The starting design was a minibinder of 87 residues, aimed at a MADS-box domain-containing protein from Pentapetalae, the large group that holds most flowering plants. MADS-box domains are best known as the DNA-binding parts of transcription factors. Nobody has measured binding here: the structures and the effects on binding alike were computed with a structure prediction model.

Target sequence: MTRAKIKIKKIDNITARQVTFSKRRRGLFKKAEELSVLCDAEVGLIVFSSTGKLFDYSNARYVHTD

Starting design: GEVYLRPFKVEINGEKVYLGIIEYKDKENDERIIVVINASPKGEKDFPFSKITKEEAEKIIEEGNPIELSEDDFQYKIFKKLYEEWQ

Predicted structure:
């Protein structure tokens, strides 16, 4: 039985939480690149952090218009 | 907190798009992280993937009707693998 939920340990300070987020984000973007090659896919990601920051990745051509 | 993956079918700039949304919520620290995923086969009709705002993503989560993907859907494997990576 594969669980879809994880209990996340409380992190004592905001700096440690920011490091964990950065690691997860980098891993996610690397996996997205791997999947685009393996599945012959165009993959786009947008990440909204707890601080409201926007991070994106895409191997797909997309148009950002005003 | 808990991590959820929900697929949606939405309209962006007049095009219907499949989005996978991963949401993490931690009520103790008042933290919310939202990941929006789009995936399509190369060489198919491309659509503009415009940067959506956090408010738009939250609206999709709150007002949208999640769809069900099967193992035969192109997006299924990609969304699932990215969800597993995020965990």
């Amino acid at each position: 039985m594969t669980r879809a939920k994880i209990k996340i340990k409380k992190i004592d300070n905001i700096t440690a939480r920011q490091v964990t987020f950065s690691k997860r984000r980098r891993g996610l973007f690397k996996k997205a690149e791997e999947l685009s090659v393996l599945c012959d896919a165009e993959v786009g990601l947008i990440v909204f952090s707890s601080t409201g920051k926007l991070f994106d990745y895409s191997n797909a051509r997309y148009v950002h218009t005003d | 907190g808990e991590v959820y993956l929900r697929p949606f079918k939405v309209e962006i700039n007049g095009e219907k798009v499949y989005l996978g949304i991963i949401e993490y919520k931690d009520k103790e620290n008042d933290e919310r992280i939202i990941v929006v995923i789009n995936a399509s086969p190369k060489g198919e009709k491309d659509f503009p993937f415009s940067k959506i705002t956090k408010e738009e993503a939250e609206k999709i989560i709150e007002e949208g009707n999640p769809i069900e993907l099967s193992e035969d859907d192109f997006q299924y494997k990609i969304f699932k693998k990215l969800y597993e990576e995020w965990q």

In the predicted pose, the binder sat on the target in two main ways. Its third strand, Ile34 to Ser40, ran alongside the target strand from Glu42 to Phe48 and paired with it through backbone hydrogen bonds. Its second helix lay against the target's helix, with Leu82 set among the target's Leu28, Lys31, Ala32 and Leu35, and Trp86 against Phe21, Arg24 and Leu28. Around these, the binder's Glu31 made a salt bridge with the target's Arg17, Ile33 touched Phe21 and Ser49, and Phe49 rested on Ile46. Each variant below was built on the running best at that point.

## Variant 1: E31M + K54Y + E85Q

E31M + K54Y + E85Q left the predicted hold of the binder on the target about as it was, versus the running best, which stayed unchanged. Glu31, in a loop, lost its salt bridge with the target's Arg17, and Met31 found no lasting partner. On the first helix, Lys54 had lain against Phe48; Tyr54 kept that contact and added Ser49 and Ser50. Gln85, on the second helix, held the same neighbours as Glu85: Gly27, Leu28 and Lys31. The wider reach of Tyr54 may have offset the lost charge pair, but the replacements were not tested apart.

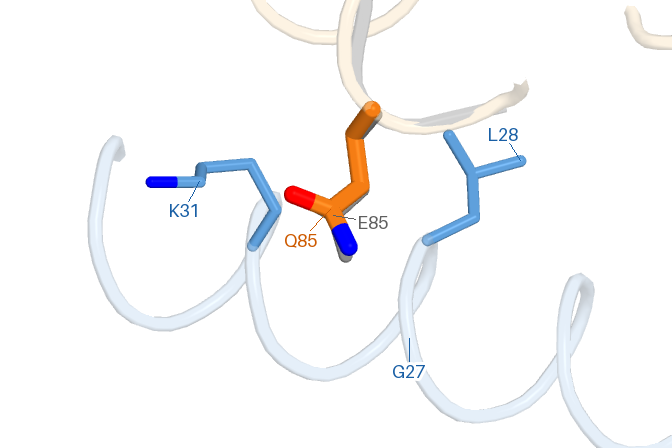
Close-up of E85Q near the target's Gly27, Leu28 and Lys31, with the old side chain in gray, the new one in orange and the target's residues in blue. The close-ups each come from a single predicted structure, whose polar contacts are dashed; a bond that most other predictions lack is treated as absent in the text.

## Variant 2: N29L + L82E + Q87G

Built into the running best, N29L + L82E + Q87G was predicted to loosen binding to the target, and it was not carried forward. Leu29 gained a backbone hydrogen bond to the target's Arg17 and contacts with Thr20 and Phe21, where Asn29 had made only slight contact with Arg17. On the second helix, Leu82 had been in touch with Leu28, Lys31, Ala32 and Leu35; Glu82 held none of them. Residue 87 had no steady contact either way. The pose also shifted: the binder's Asp26 gained a salt bridge with Arg24, while Ile33 lost Phe21 and Glu85 lost Gly27 and Leu28. A charged side chain is a poor stand-in for a greasy one on this largely nonpolar patch, which probably contributed, though the combination doesn't prove it.

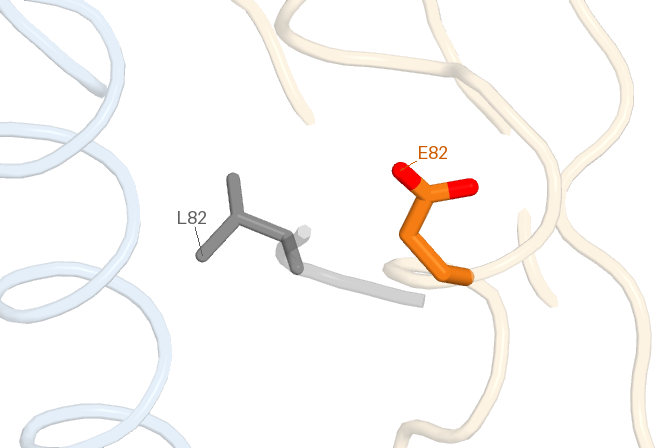
Close-up of L82E, with no target residue close enough to be drawn.

## Variant 3: I37T

Looked at I37T next. Predicted call: does next to nothing to binding, so Ile37 stayed. This residue is in the middle of the pairing strand, where Ile37 lay against the target's Leu45. Thr37 gave up that contact, and its side chain made a hydrogen bond to the backbone of Gly44 instead. One polar contact seems to have made up for one greasy one.

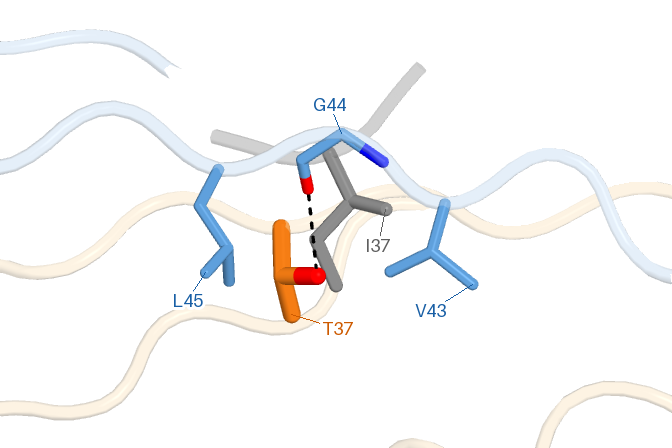
Close-up of I37T beside the target's Val43, Gly44 and Leu45.

## Variant 4: I34V

I34V left the binder's modelled grip on the target about as it was, versus the running best, and Ile34 was kept. At the start of the pairing strand, Ile34 shared a backbone hydrogen bond with the target's Phe48 and also touched its side chain. Val34 kept the hydrogen bond but lost the side-chain packing. Valine is only slightly smaller and just as greasy, which probably explains why so little changed.

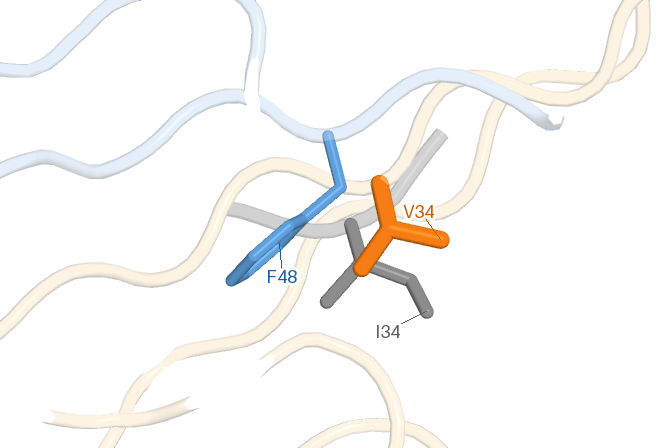
Close-up of I34V beside the target's Phe48.

## Variant 5: A39F

Placed in the running best, A39F was predicted to loosen binding to the target by a large margin, and Ala39 stayed. Ala39 is a small residue on the pairing strand, only lightly in contact with the target's Glu42 and Val43. With Phe39 the model gave no pose that could be trusted, so no new contacts can be described. A likely reason is size: a bulky ring may not fit where a methyl group had been.

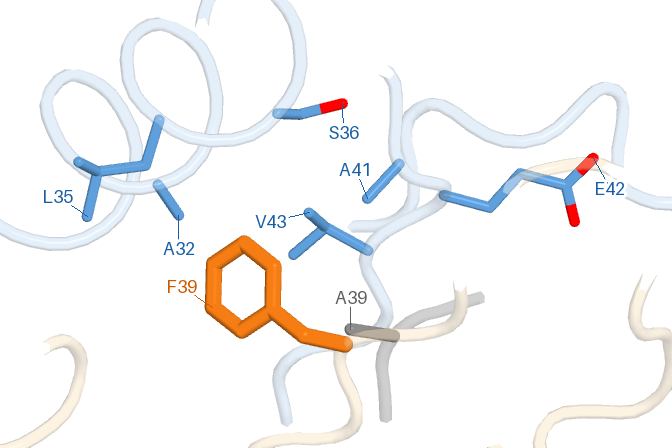
Close-up of A39F among the target's Ala32, Leu35, Ser36, Ala41, Glu42 and Val43.

## Variant 6: V36W

Looked at V36W. Predicted call: reduces binding, and the running best kept Val36. On the pairing strand, Val36 shared a backbone hydrogen bond with the target's Ile46 and touched Phe48. Trp36 kept the hydrogen bond, but its side chain rested on Ile46 rather than Phe48, and nearby Ile33 lost its contact with Ser49. The much larger side chain may have disturbed its surroundings without adding much of its own.

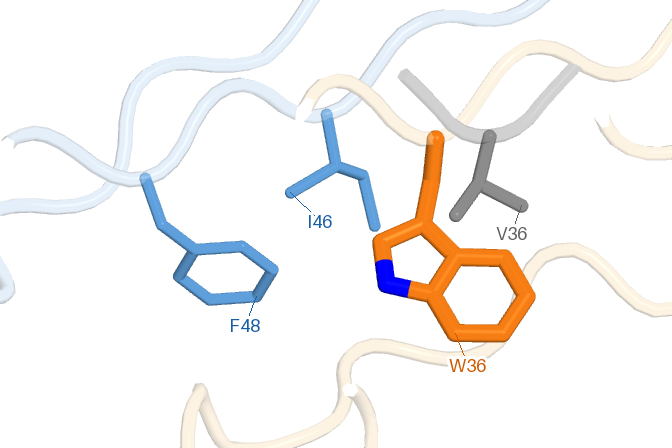
Close-up of V36W beside the target's Ile46 and Phe48.

## Variant 7: K42R

K42R left the binder's expected hold on the target roughly as it was, versus the running best, and Lys42 remained. Just past the pairing strand, Lys42 shared a backbone hydrogen bond with the target's Asp40 and lay against Asp40, Ala41 and Glu42. Arg42 kept all of this and added a salt bridge with Asp40 and side-chain hydrogen bonds to the backbone of Ser36 and Ala41. These extras brought no predicted gain. Both residues carry a positive charge, so the acidic neighbours were probably already well served.

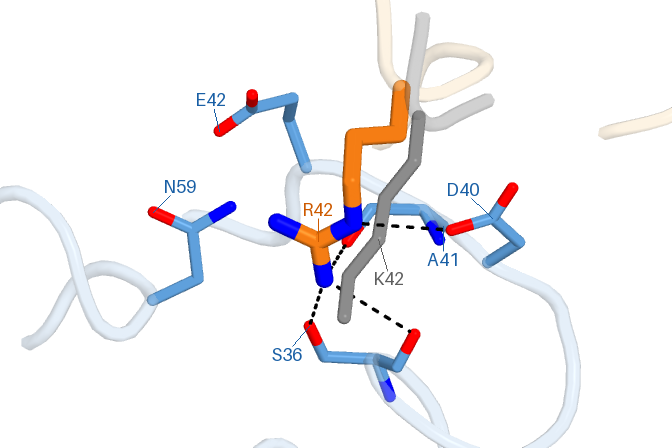
Close-up of K42R among the target's Ser36, Asp40, Ala41, Glu42 and Asn59.

## Variant 8: V3A + D46N + I78R

Put into the running best together, V3A + D46N + I78R was predicted to loosen binding to the target greatly, and none of the three was kept. Val3 and Asp46 had made only slight contact, with the target's Ile8 and Glu42 respectively, while Ile78 on the second helix lay against Cys39. The model could not place this variant reliably, so its contacts say nothing about the cause. Putting a charged arginine in place of a greasy isoleucine is a plausible culprit, but it was not tested alone.

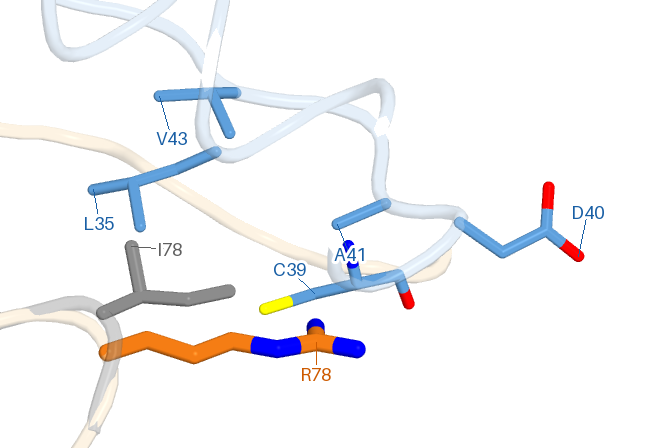
Close-up of I78R near the target's Leu35, Cys39, Asp40, Ala41 and Val43.

## Variant 9: K54L

Looked at K54L. Predicted call: enhances binding, and Leu54 became part of the running best. On the first helix, both Lys54 and Leu54 lay against the target's Phe48. The pose shifted, and the binder's Phe47 gained contacts with Glu42 and Ala60. Leucine is greasy all the way to its tip and suits an aromatic neighbour, whereas lysine brings a charge; that difference probably helped.

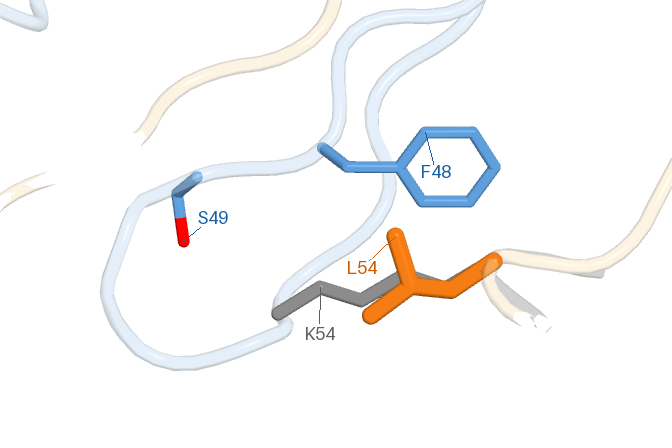
Close-up of K54L beside the target's Phe48 and Ser49.

## Variant 10: F49L

F49L left the binder's hold on the target looser, by prediction, versus the running best, which kept Phe49. In its loop, Phe49 touched the target's Gly44, Leu45 and Ile46, and Leu49 touched the same three. Elsewhere the pose moved. Val36 and Ala57 gained Phe48, and the side chain of Asn38 gained a hydrogen bond to the backbone of Gly44; Glu31 lost Ser50, Ile34 lost Phe48 and Val35 lost Leu28. Leucine is smaller than phenylalanine and has no aromatic ring, so it may have filled this spot less well.

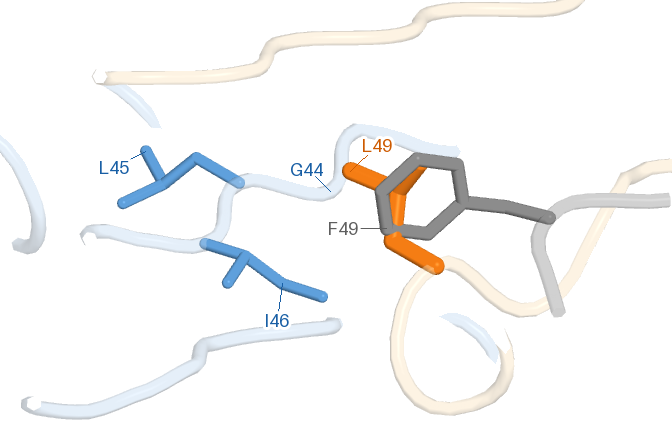
Close-up of F49L beside the target's Gly44, Leu45 and Ile46.

## Variant 11: V35I + N38Q + S40R

Introduced into the running best, V35I + N38Q + S40R was predicted to tighten binding to the target, and all three replacements were carried forward. They lie along the pairing strand. Ile35 touched the target's Leu28 and Val47, as Val35 had, and Gln38 kept the backbone hydrogen bond with Gly44. Arg40 kept the backbone hydrogen bond with Glu42 and added a salt bridge to it. Nearby, Pro48 gained Arg61, Tyr62 and Val63, while Phe47 lost Glu42 and Ala60 and Phe49 lost Ile46. The new pairing of opposite charges is a likely contributor, but the three were never separated.

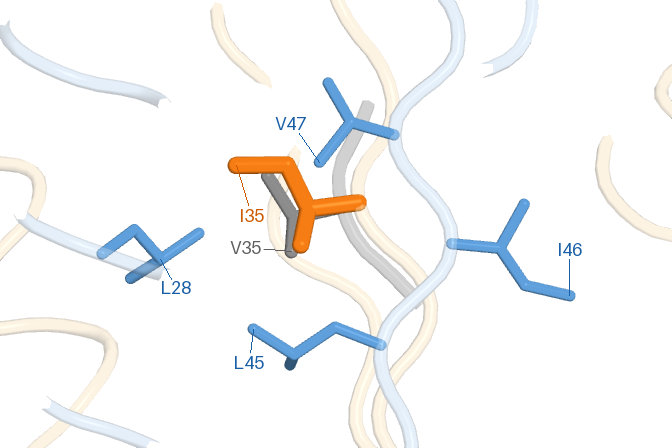
Close-up of V35I among the target's Leu28, Leu45, Ile46 and Val47.

## Variant 12: I33P

Looked at I33P. Predicted call: enhances binding, and Pro33 joined the running best. In the loop before the pairing strand, Ile33 had touched the target's Phe21 and Ser49; Pro33 kept only Phe21. Asp30 gained a backbone hydrogen bond to Ser50, while Asn29 lost its hydrogen bond and packing with Arg17, and Glu31 lost Ser50. Contacts alone don't account for the gain. Proline is rigid, and a stiffer loop may have helped.

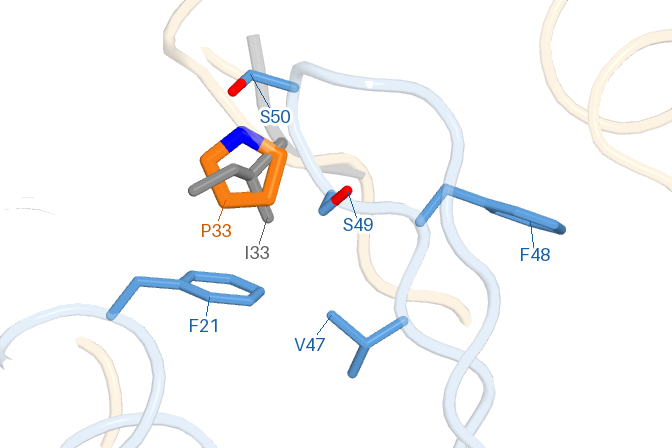
Close-up of I33P among the target's Phe21, Val47, Phe48, Ser49 and Ser50.

## Variant 13: P33M

P33M left the binder's predicted hold on the target looser, versus the running best, so Pro33 stayed. Met33 kept the target's Phe21 and added Val47. Arg32 gained a backbone hydrogen bond with Ser50 and Lys42 gained contact with Glu42, but Asp30 lost its backbone hydrogen bond to Ser50, and Phe49 lost the one it shared with Val63. Methionine is long and flexible, so giving up proline's stiffness may have cost more than the added contact returned.

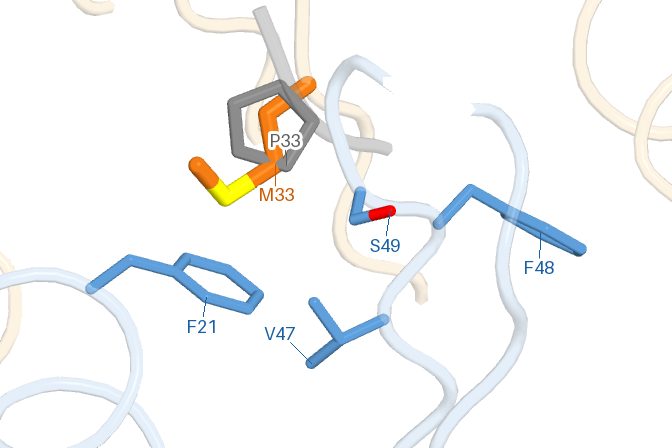
Close-up of P33M among the target's Phe21, Val47, Phe48 and Ser49.

## Variant 14: P33Y

Set into the running best, P33Y was predicted to loosen binding to the target by a wide margin, and Pro33 was kept again. Tyr33 touched the target's Phe21 and also Ser49. As with Met33, Arg32 gained a backbone hydrogen bond with Ser50, Lys42 gained Glu42, and Asp30 lost its backbone hydrogen bond to Ser50. These modest changes don't explain so large a drop; tyrosine's bulk, along with the loss of proline's rigidity, may be part of it.

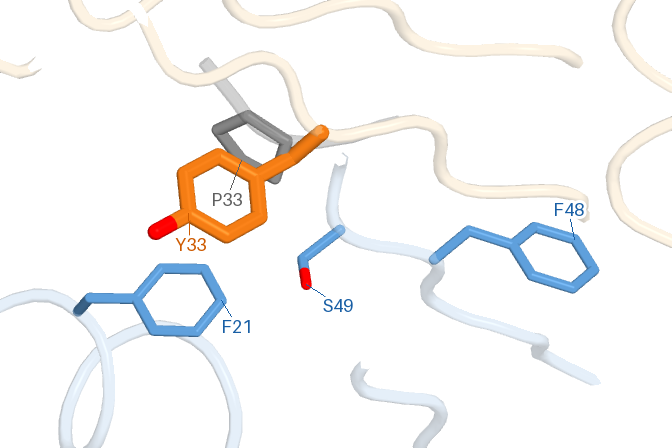
Close-up of P33Y beside the target's Phe21, Phe48 and Ser49.

## Variant 15: T53W

Looked at T53W. Predicted call: reduces binding strongly, and Thr53 remained. Thr53, in the loop before the first helix, had only grazed the target's Phe48. Trp53 lay against Phe48 and the target's own Leu54, while Lys51 gained Ile46 and Phe74 gained Cys39. In exchange, Ile34 lost Phe48 and Pro48 lost Val63. The large ring may have displaced neighbours that were already well placed, though the contacts don't fully explain the size of the drop.

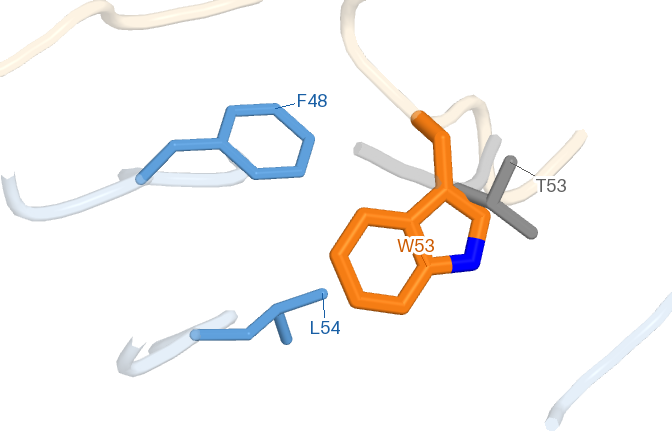
Close-up of T53W beside the target's Phe48 and Leu54.

## Variant 16: E31Q + S50A + L82K

E31Q + S50A + L82K left the binder's hold on the target far looser, by prediction, versus the running best, and none of it was adopted. Glu31 had made a salt bridge with the target's Arg17, Ser50 had lightly touched Ile46, Tyr62 and Val63, and Leu82 had lain among Leu28, Lys31, Ala32 and Leu35. The model gave no dependable pose for the variant, so its new contacts are unknown. Lys82 would bring a positive charge to a greasy patch that already holds Lys31, a likely problem, but the three replacements can't be told apart.

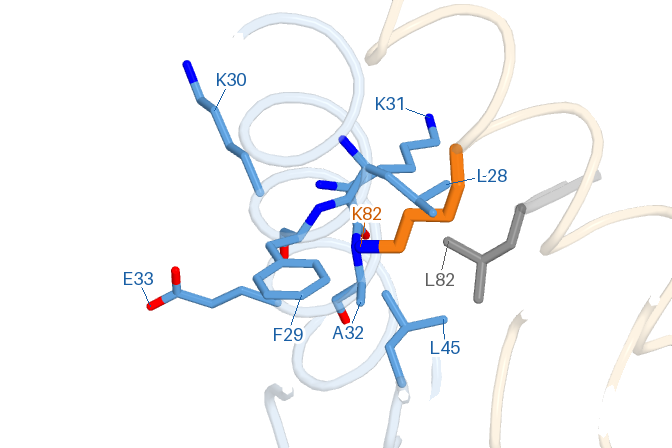
Close-up of L82K among the target's Leu28, Phe29, Lys30, Lys31, Ala32, Glu33 and Leu45.

## The final design

The overall best was the variant that introduced I33P, which also carried K54L and V35I + N38Q + S40R. It was predicted to bind far better than the starting design.

Final design: GEVYLRPFKVEINGEKVYLGIIEYKDKENDERPIIVIQARPKGEKDFPFSKITLEEAEKIIEEGNPIELSEDDFQYKIFKKLYEEWQ

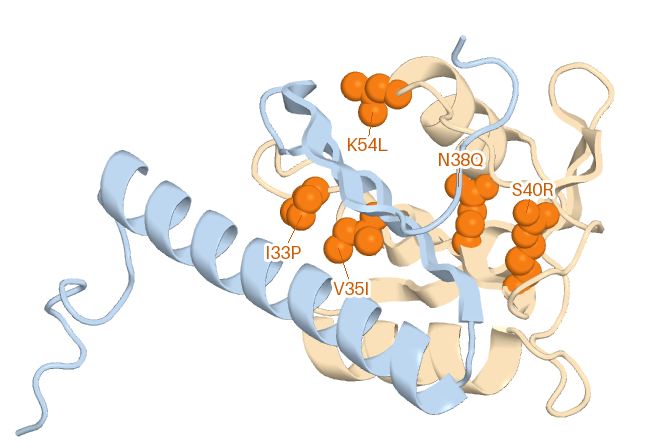
The whole final complex, with the target in pale blue, the binder in pale orange and the side chains that differ from the start as orange spheres.

## What this target wants from a binder

The predictions favor a binder strand that pairs with the target's Glu42 to Phe48. Along it, position 39 wants a small residue and position 36 a modest one such as valine, since Phe39 and Trp36 both did worse. Positions 34 and 37 were more forgiving: Val34 and Thr37 changed little. At position 40, an arginine can reach Glu42, though its benefit was seen only alongside V35I and N38Q. At position 42, lysine and arginine served about equally well near Asp40.

Around the target's Phe48, the predictions favor a greasy leucine at position 54 over lysine, and argue against a bulky tryptophan at position 53. Position 49 prefers phenylalanine to leucine. At position 33, proline came out ahead of isoleucine, methionine and tyrosine, even though the last two touched more of the target; added contacts there were no guide to success.

On the second helix, Leu82 belongs among Leu28, Lys31, Ala32 and Leu35. Both variants that put a charge there, negative or positive, did worse, but each carried other replacements. The same doubt applies to arginine at position 78, where the greasy isoleucine is the safer choice. Glu31 pairs sensibly with Arg17, yet its value is unsettled: losing it went with little change in one combination and a large drop in another. What to avoid, then, is bulk against the paired strands and charge on the greasy helix face.